User: The target is a DUF4174 domain-containing protein from Polymorphobacter: MRWQHRVLLVSAPDDDDPELVRQRGIFAAMQAAAGERDLVMVTVVGDVVGGAWDAATTLRRRHRLDGDRFVAVLIGKDGGEKSRSGTAVTAGELVADIDAMPMRRGGER
The starting binder is: SEEEFIKELFESIKKEVFKEIRKEYGAESKDLMKKFEKKFGKELFKVAVELYEELRKEGLSEEEIKKIIAELFQEYMLSRFRRFRRAELRKQ

Modelled complex:
Amino acid sequence: MRWQHRVLLVSAPDDDDPELVRQRGIFAAMQAAAGERDLVMVTVVGDVVGGAWDAATTLRRRHRLDGDRFVAVLIGKDGGEKSRSGTAVTAGELVADIDAMPMRRGGER
Amino acid sequence: SEEEFIKELFESIKKEVFKEIRKEYGAESKDLMKKFEKKFGKELFKVAVELYEELRKEGLSEEEIKKIIAELFQEYMLSRFRRFRRAELRKQ
């Protein structure tokens, strides 16, 4: 839900994309840090969306996702794109990006 | 060593995946499994090593890393095999 969560939106062409596997592992390993920052992961793999109710085509269009390659997009609580990567984003990078956001600098979640 | 740990884990996952493939596709899958392993084995191991290294940076115990990699990589390797099998069958 907007305003309650930050979203790591991950798009890949199929389930055996190695960057997708790496990103899932990184996110699984950082659950405490993610929970502290209200960060959830949403995946768009082929026509399948995990972690959200939105259709794959809607998410791809809204966020300009190339379905032929891995893309990770960090979306703030305001629904705005904060960063984008063609390779898996590390836990340190995610924490740094989130902690630089205005809401976090003000001592909020 | 870390490489020895991940090598043993990778071989264990591969054994479980090949067991599942034999259950799903029968004894006829033996030659395809050999082709798959020869063609993709080094690439798959490299991905496993890279995933292990990323998870070590997060300070997880080896037990925690083992669980995460086993779960994710088993599905990853199965998906890679199924795609490979479809491509091989189209050549017939």
How does it sit?

Reply: Its second and third helices lie against a target helix and the acidic loop preceding it. Binder V47, L51, L55, L60, I68 and Y76 cover the stretch from target P18 to A29. Binder E50 forms a salt bridge with target R22, while R80 and R83 pair with the target's loop aspartates. All structures and outcomes here are model predictions, untested by experiment.

User: Do the mutations E50Q, I68A, L72V and R80P make it a better binder?

Reply: No, a far worse one in the predictions, with no reliable placement. Binder E50 and R80 lose the charges that paired with target R22 and D16, two hydrophobic side chains shrink, and proline may disrupt the third helix. Any of these could be responsible.

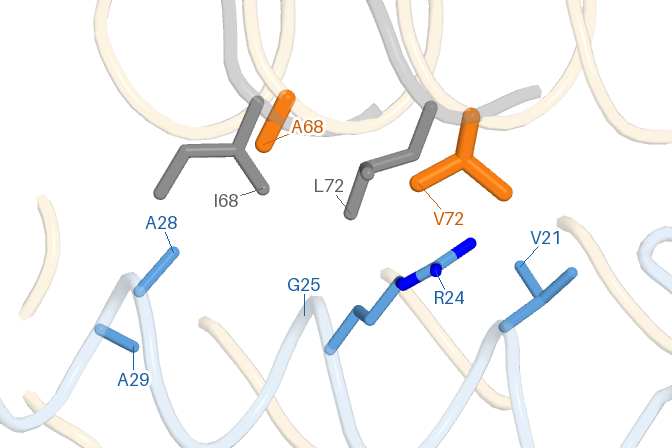
L72V and I68A are laid onto the earlier pose near target R24, A28 and A29, with old side chains gray, new ones orange and target residues blue. Dashes in these pictures mark polar contacts in a single prediction; a bond that most other predictions lack is treated as absent in the text.

User: What does S79A do to binding?

Reply: It strengthens predicted binding, making this the best design so far. The serine touched target D16, and alanine reaches D15 too. Alanine also favors helices, which may help.

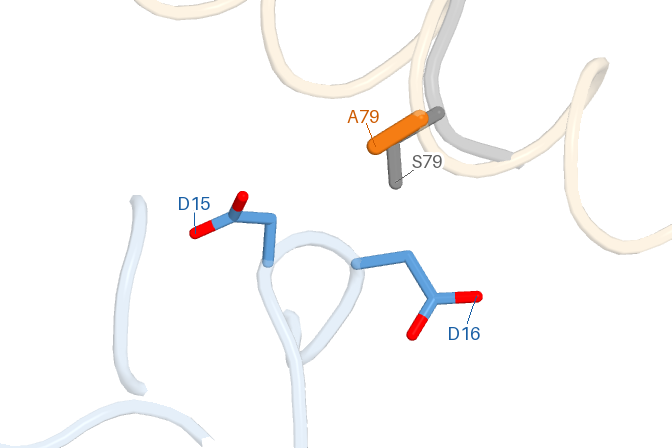
S79A is shown with target D15 and D16.

User: Is binding preserved on adding L72E and E75R?

Reply: Preserved and improved, by prediction, so both are kept. Binder position 72 still rests against target R24, now with a complementary charge. Position 75 had no lasting contact, but as arginine it meets target D15 and R24. The nearby glutamate may offset repulsion between the arginines.

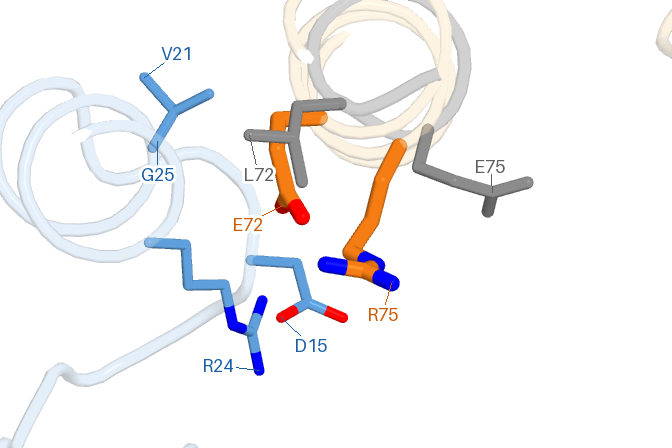
L72E and E75R are shown with target D15, V21, R24 and G25.

User: Should a candidate with L51F, I68L, R75S and A79S bind worse than the best design so far?

Reply: Yes, far worse, with no dependable pose predicted. It reverses the helpful alanine mutation and removes the arginine beside target D15. It also reshapes two side chains near target G25, where fit may be tight.

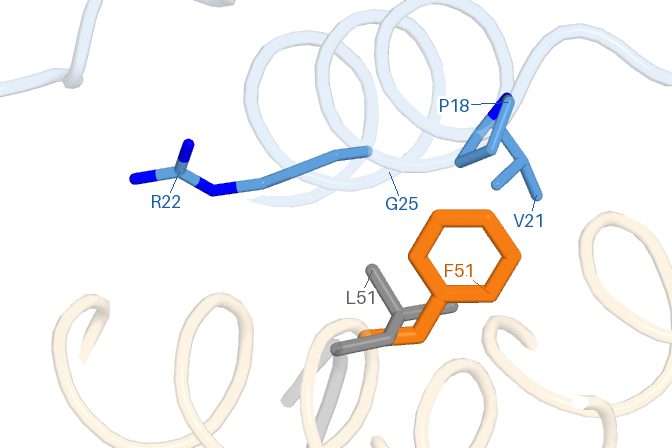
L51F is laid onto the earlier pose near target P18, V21, R22 and G25.

User: Do E72L and A79Y make a better binder?

Reply: No, the prediction is far worse, and the placement uncertain. Leucine removes the negative charge beside target R24, though the starting design managed with it. Tyrosine may crowd target D15 and D16, where alanine fitted.

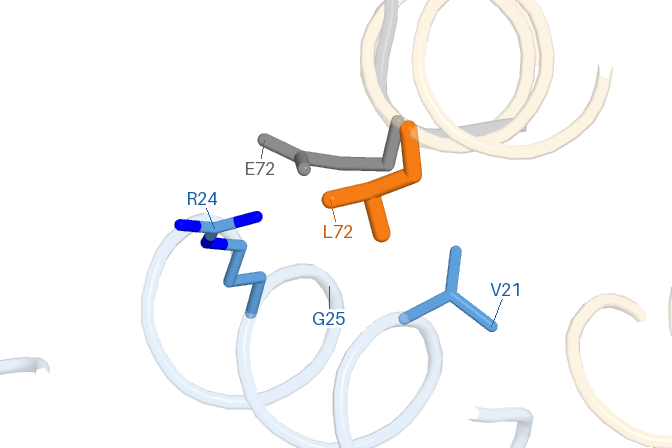
E72L is laid onto the earlier pose near target V21, R24 and G25.

User: What do R80K and R83K do?

Reply: They strengthen predicted binding and are carried forward. Binder position 80 still touches target D16, while position 83 now forms salt bridges with both D14 and D16 instead of D16 alone. Flexible lysines may settle more easily against this acidic loop.

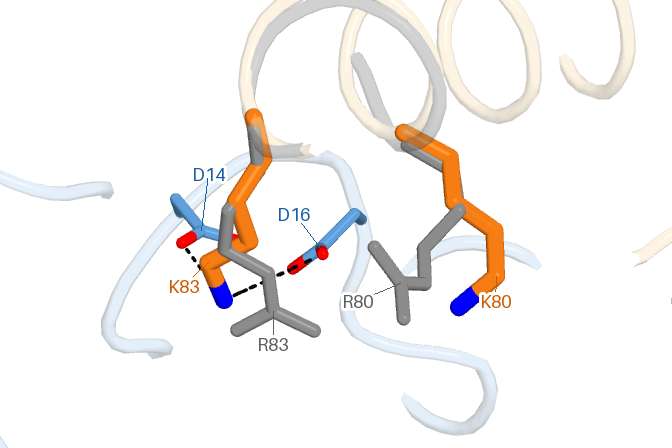
R80K and R83K are shown with target D14 and D16.

User: Is binding preserved with F73M and A79E?

Reply: Yes, essentially preserved in the model, so neither is adopted. Binder position 73 only grazes target V21 either way. Glutamate at 79 keeps the contacts with target D15 and D16 but approaches the like-charged D14, so this position apparently tolerates more than alanine.

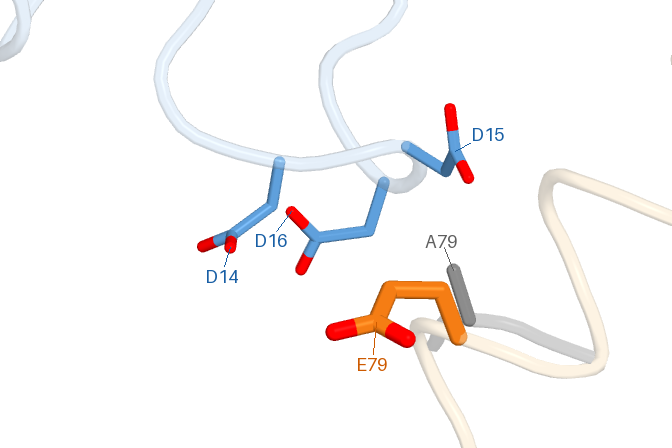
A79E is shown with target D14, D15 and D16.

User: Should the L55D, Y76A candidate bind worse?

Reply: Yes, it is expected to be far worse, and no convincing complex emerges. Aspartate puts a charge where leucine covered target G25. Alanine removes the ring spanning target D16, D17, P18 and V21. Both probably cost packing.

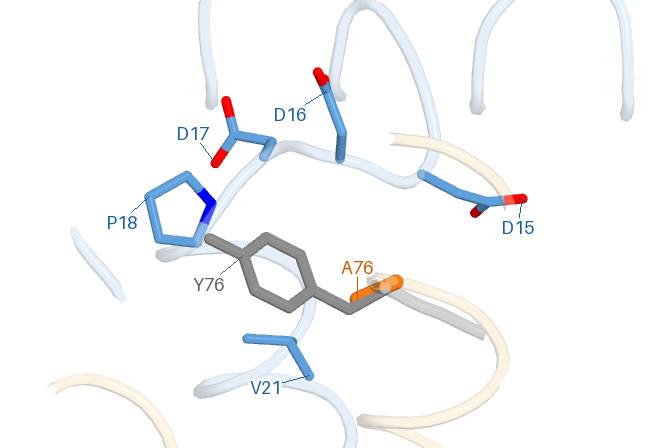
Y76A is laid onto the earlier pose near target D16, D17, P18 and V21.

User: Do L60V, I68L, K80F and K83E improve the binder?

Reply: No, it is predicted to be far worse, without a settled pose. Two positive charges facing the target's acidic loop disappear, one becoming negative, which plausibly causes repulsion. The side chains over target A29 also change, so the cause isn't isolated.

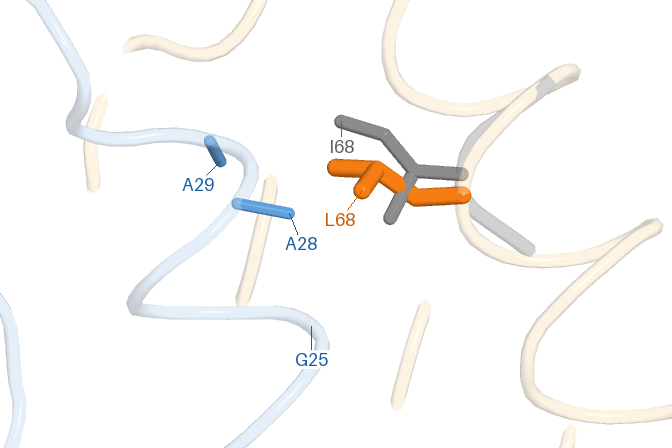
I68L is laid onto the earlier pose near target G25, A28 and A29.

User: What do E58L, E72S, R75Q and Y76H do?

Reply: They greatly weaken predicted binding. Binder L58 adds a contact with target A91, but S72 and Q75 both lose target R24, and Q75 also loses D15. H76 retains only target D16 and V21. The losses around R24 are a plausible cause.

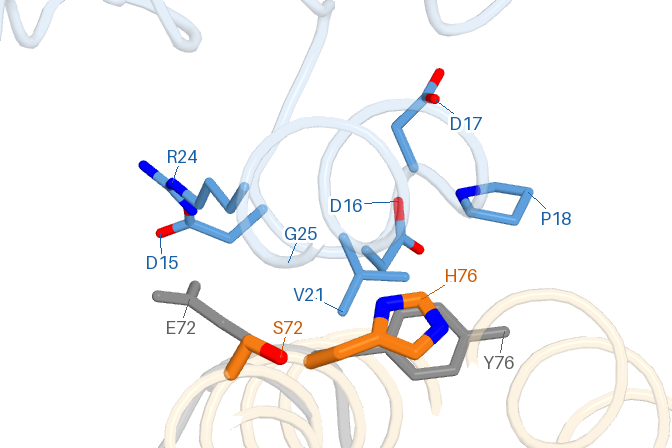
Y76H and E72S are shown with target D16, P18, V21 and R24.

User: Is binding preserved with E58M and Y76M?

Reply: Preserved and improved in the predictions, and both are kept. Binder position 58 extends from target A29 to M30 and A91, a largely nonpolar patch suited to methionine. M76 keeps just target D16 and V21, as histidine did, so the tyrosine's wider reach seems dispensable. Binder F73 also closes onto target V21, and K80 gains a salt bridge with target D16.

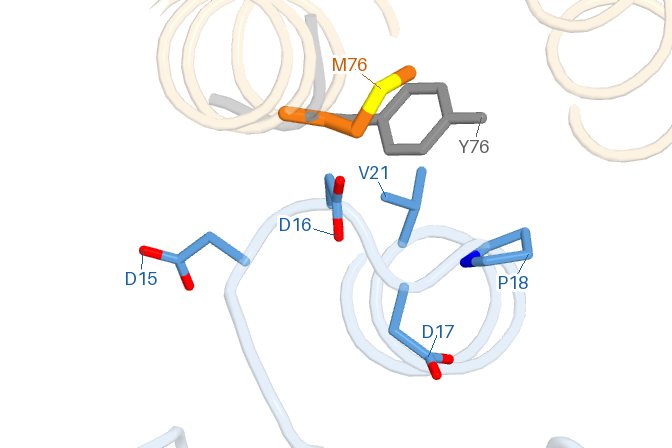
Y76M is shown with target D16, D17, P18 and V21.

User: Should the E54D, E72R candidate bind worse than the best design so far?

Reply: Yes, far worse, according to the model. Binder D54 keeps target I26 and gains a salt bridge with R22. However, R72 leaves target R24 for G25, and binder I68 loses target G25, A28 and A29. Repulsion from R24 may disturb that packing.

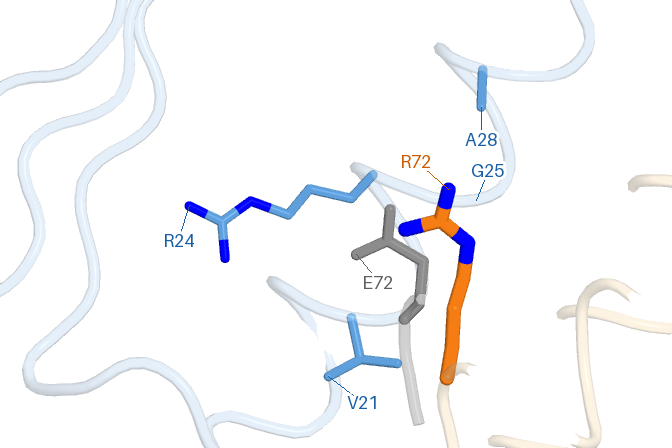
E72R is shown with target V21, R24, G25 and A28.

User: Do E50D, L51V, M76D and K83M make a better binder?

Reply: No, a far worse one is predicted, with no trustworthy pose. Both binder side chains facing target R22 shorten, aspartate lands beside target D16, and the lysine bridging D14 and D16 goes. Poorer charge matching probably contributes.

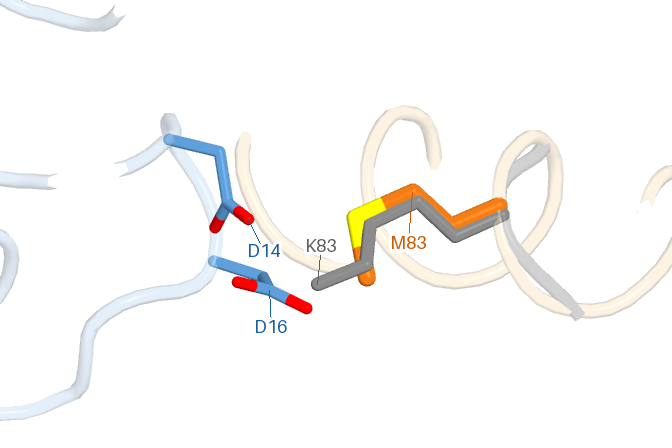
K83M is laid onto the earlier pose near target D14 and D16.

User: What do L60Y and M76R do?

Reply: They sharply weaken predicted binding and leave the pose unresolved. Tyrosine may be too bulky against target A29. Arginine could suit target D16, but it replaces a methionine that also covered the hydrophobic V21.

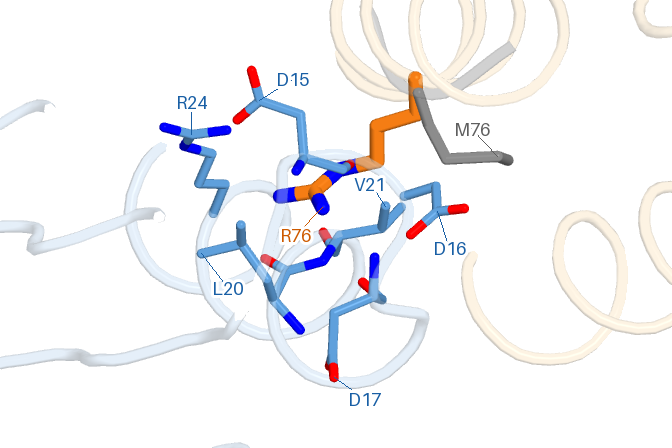
M76R is laid onto the earlier pose near target D16, V21 and R24.

User: Is binding preserved with F10L, K42E, M58Y and Q74T?

Reply: Preserved and improved, as modelled, and all four are carried forward. Binder Y58 trades target M30 for I26, keeps A29 and A91, and hydrogen bonds to the backbone of A91. That makes it the likeliest contributor, although the other three, which have no persistent target contact, could act through the fold.

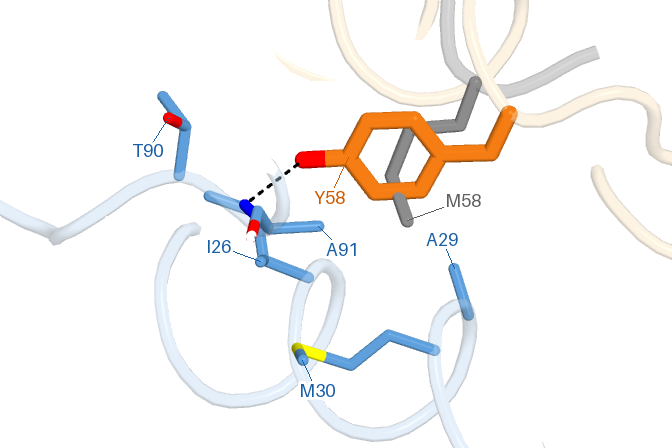
M58Y is shown with target I26, A29, M30, T90 and A91.

User: Should the E72I, R75E candidate bind worse?

Reply: Yes, far worse by prediction. Binder I72 still touches target R24, and E75 forms a salt bridge with it, but loses D15. The binder shifts, giving up contacts with target R22, A29 and T90. The new salt bridge apparently cannot compensate.

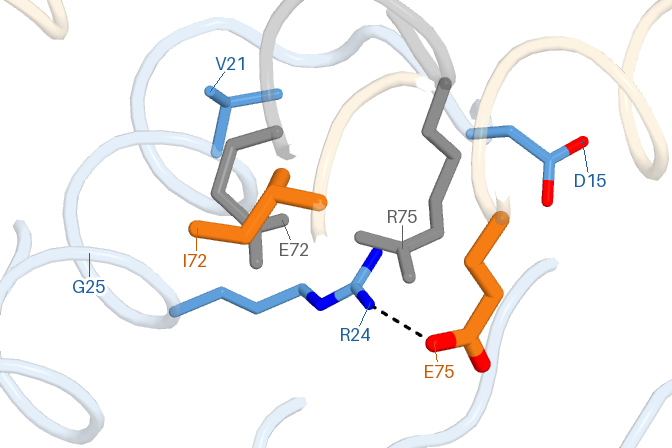
E72I and R75E are shown with target D15, V21, R24 and G25.

User: Do E54Q and L60E make a better binder?

Reply: No, predicted binding is worse. Binder position 54 now only brushes target I26 and T90, and E60 sets a charge against the nonpolar target A29. Binder Y58 loses target I26 and its hydrogen bond, suggesting it depends on these neighbors.

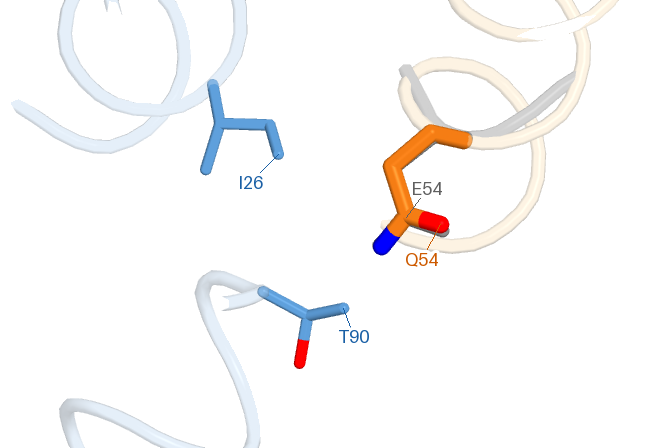
E54Q is shown with target I26 and T90.

User: Which design is best overall?

Reply: The candidate that introduced Y58, with a confidently modelled interface and far better predicted binding than the start. It carries F10L, K42E, E58Y, L72E, Q74T, E75R, Y76M, S79A, R80K and R83K: SEEEFIKELLESIKKEVFKEIRKEYGAESKDLMKKFEKKFGEELFKVAVELYEELRKYGLSEEEIKKIIAEEFTRMMLAKFRKFRRAELRKQ

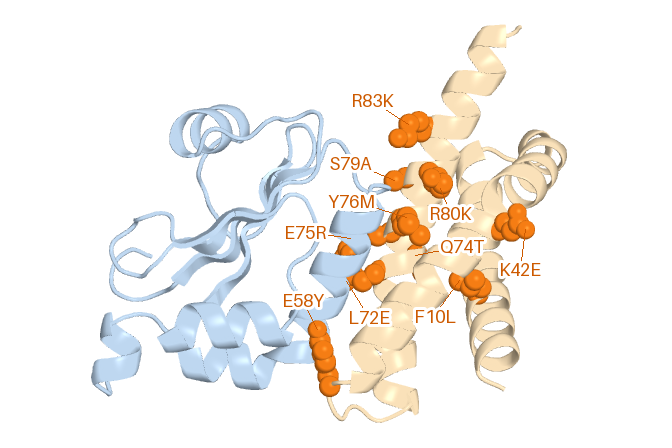
The final complex has the target in pale blue, the binder in pale orange and side chains that differ from the start as orange spheres.

User: What does this target want from a binder?

Reply: The predictions favor lysines at binder positions 80 and 83 facing target D14 and D16, alanine at 79 beside D15, and E72 with R75 around target R24. Along the target helix they favor hydrophobic cover from binder V47, L51, L60, I68, F73 and M76. At the other end, binder E54 and Y58 meet target I26 and the region of T90 and A91.

They disfavor candidates that strip positive charge from opposite the acidic loop, put arginine at binder position 72, or introduce charges at 55, 60 or 76. Most of these mutations came in groups, so the overall pattern is firmer than any single substitution.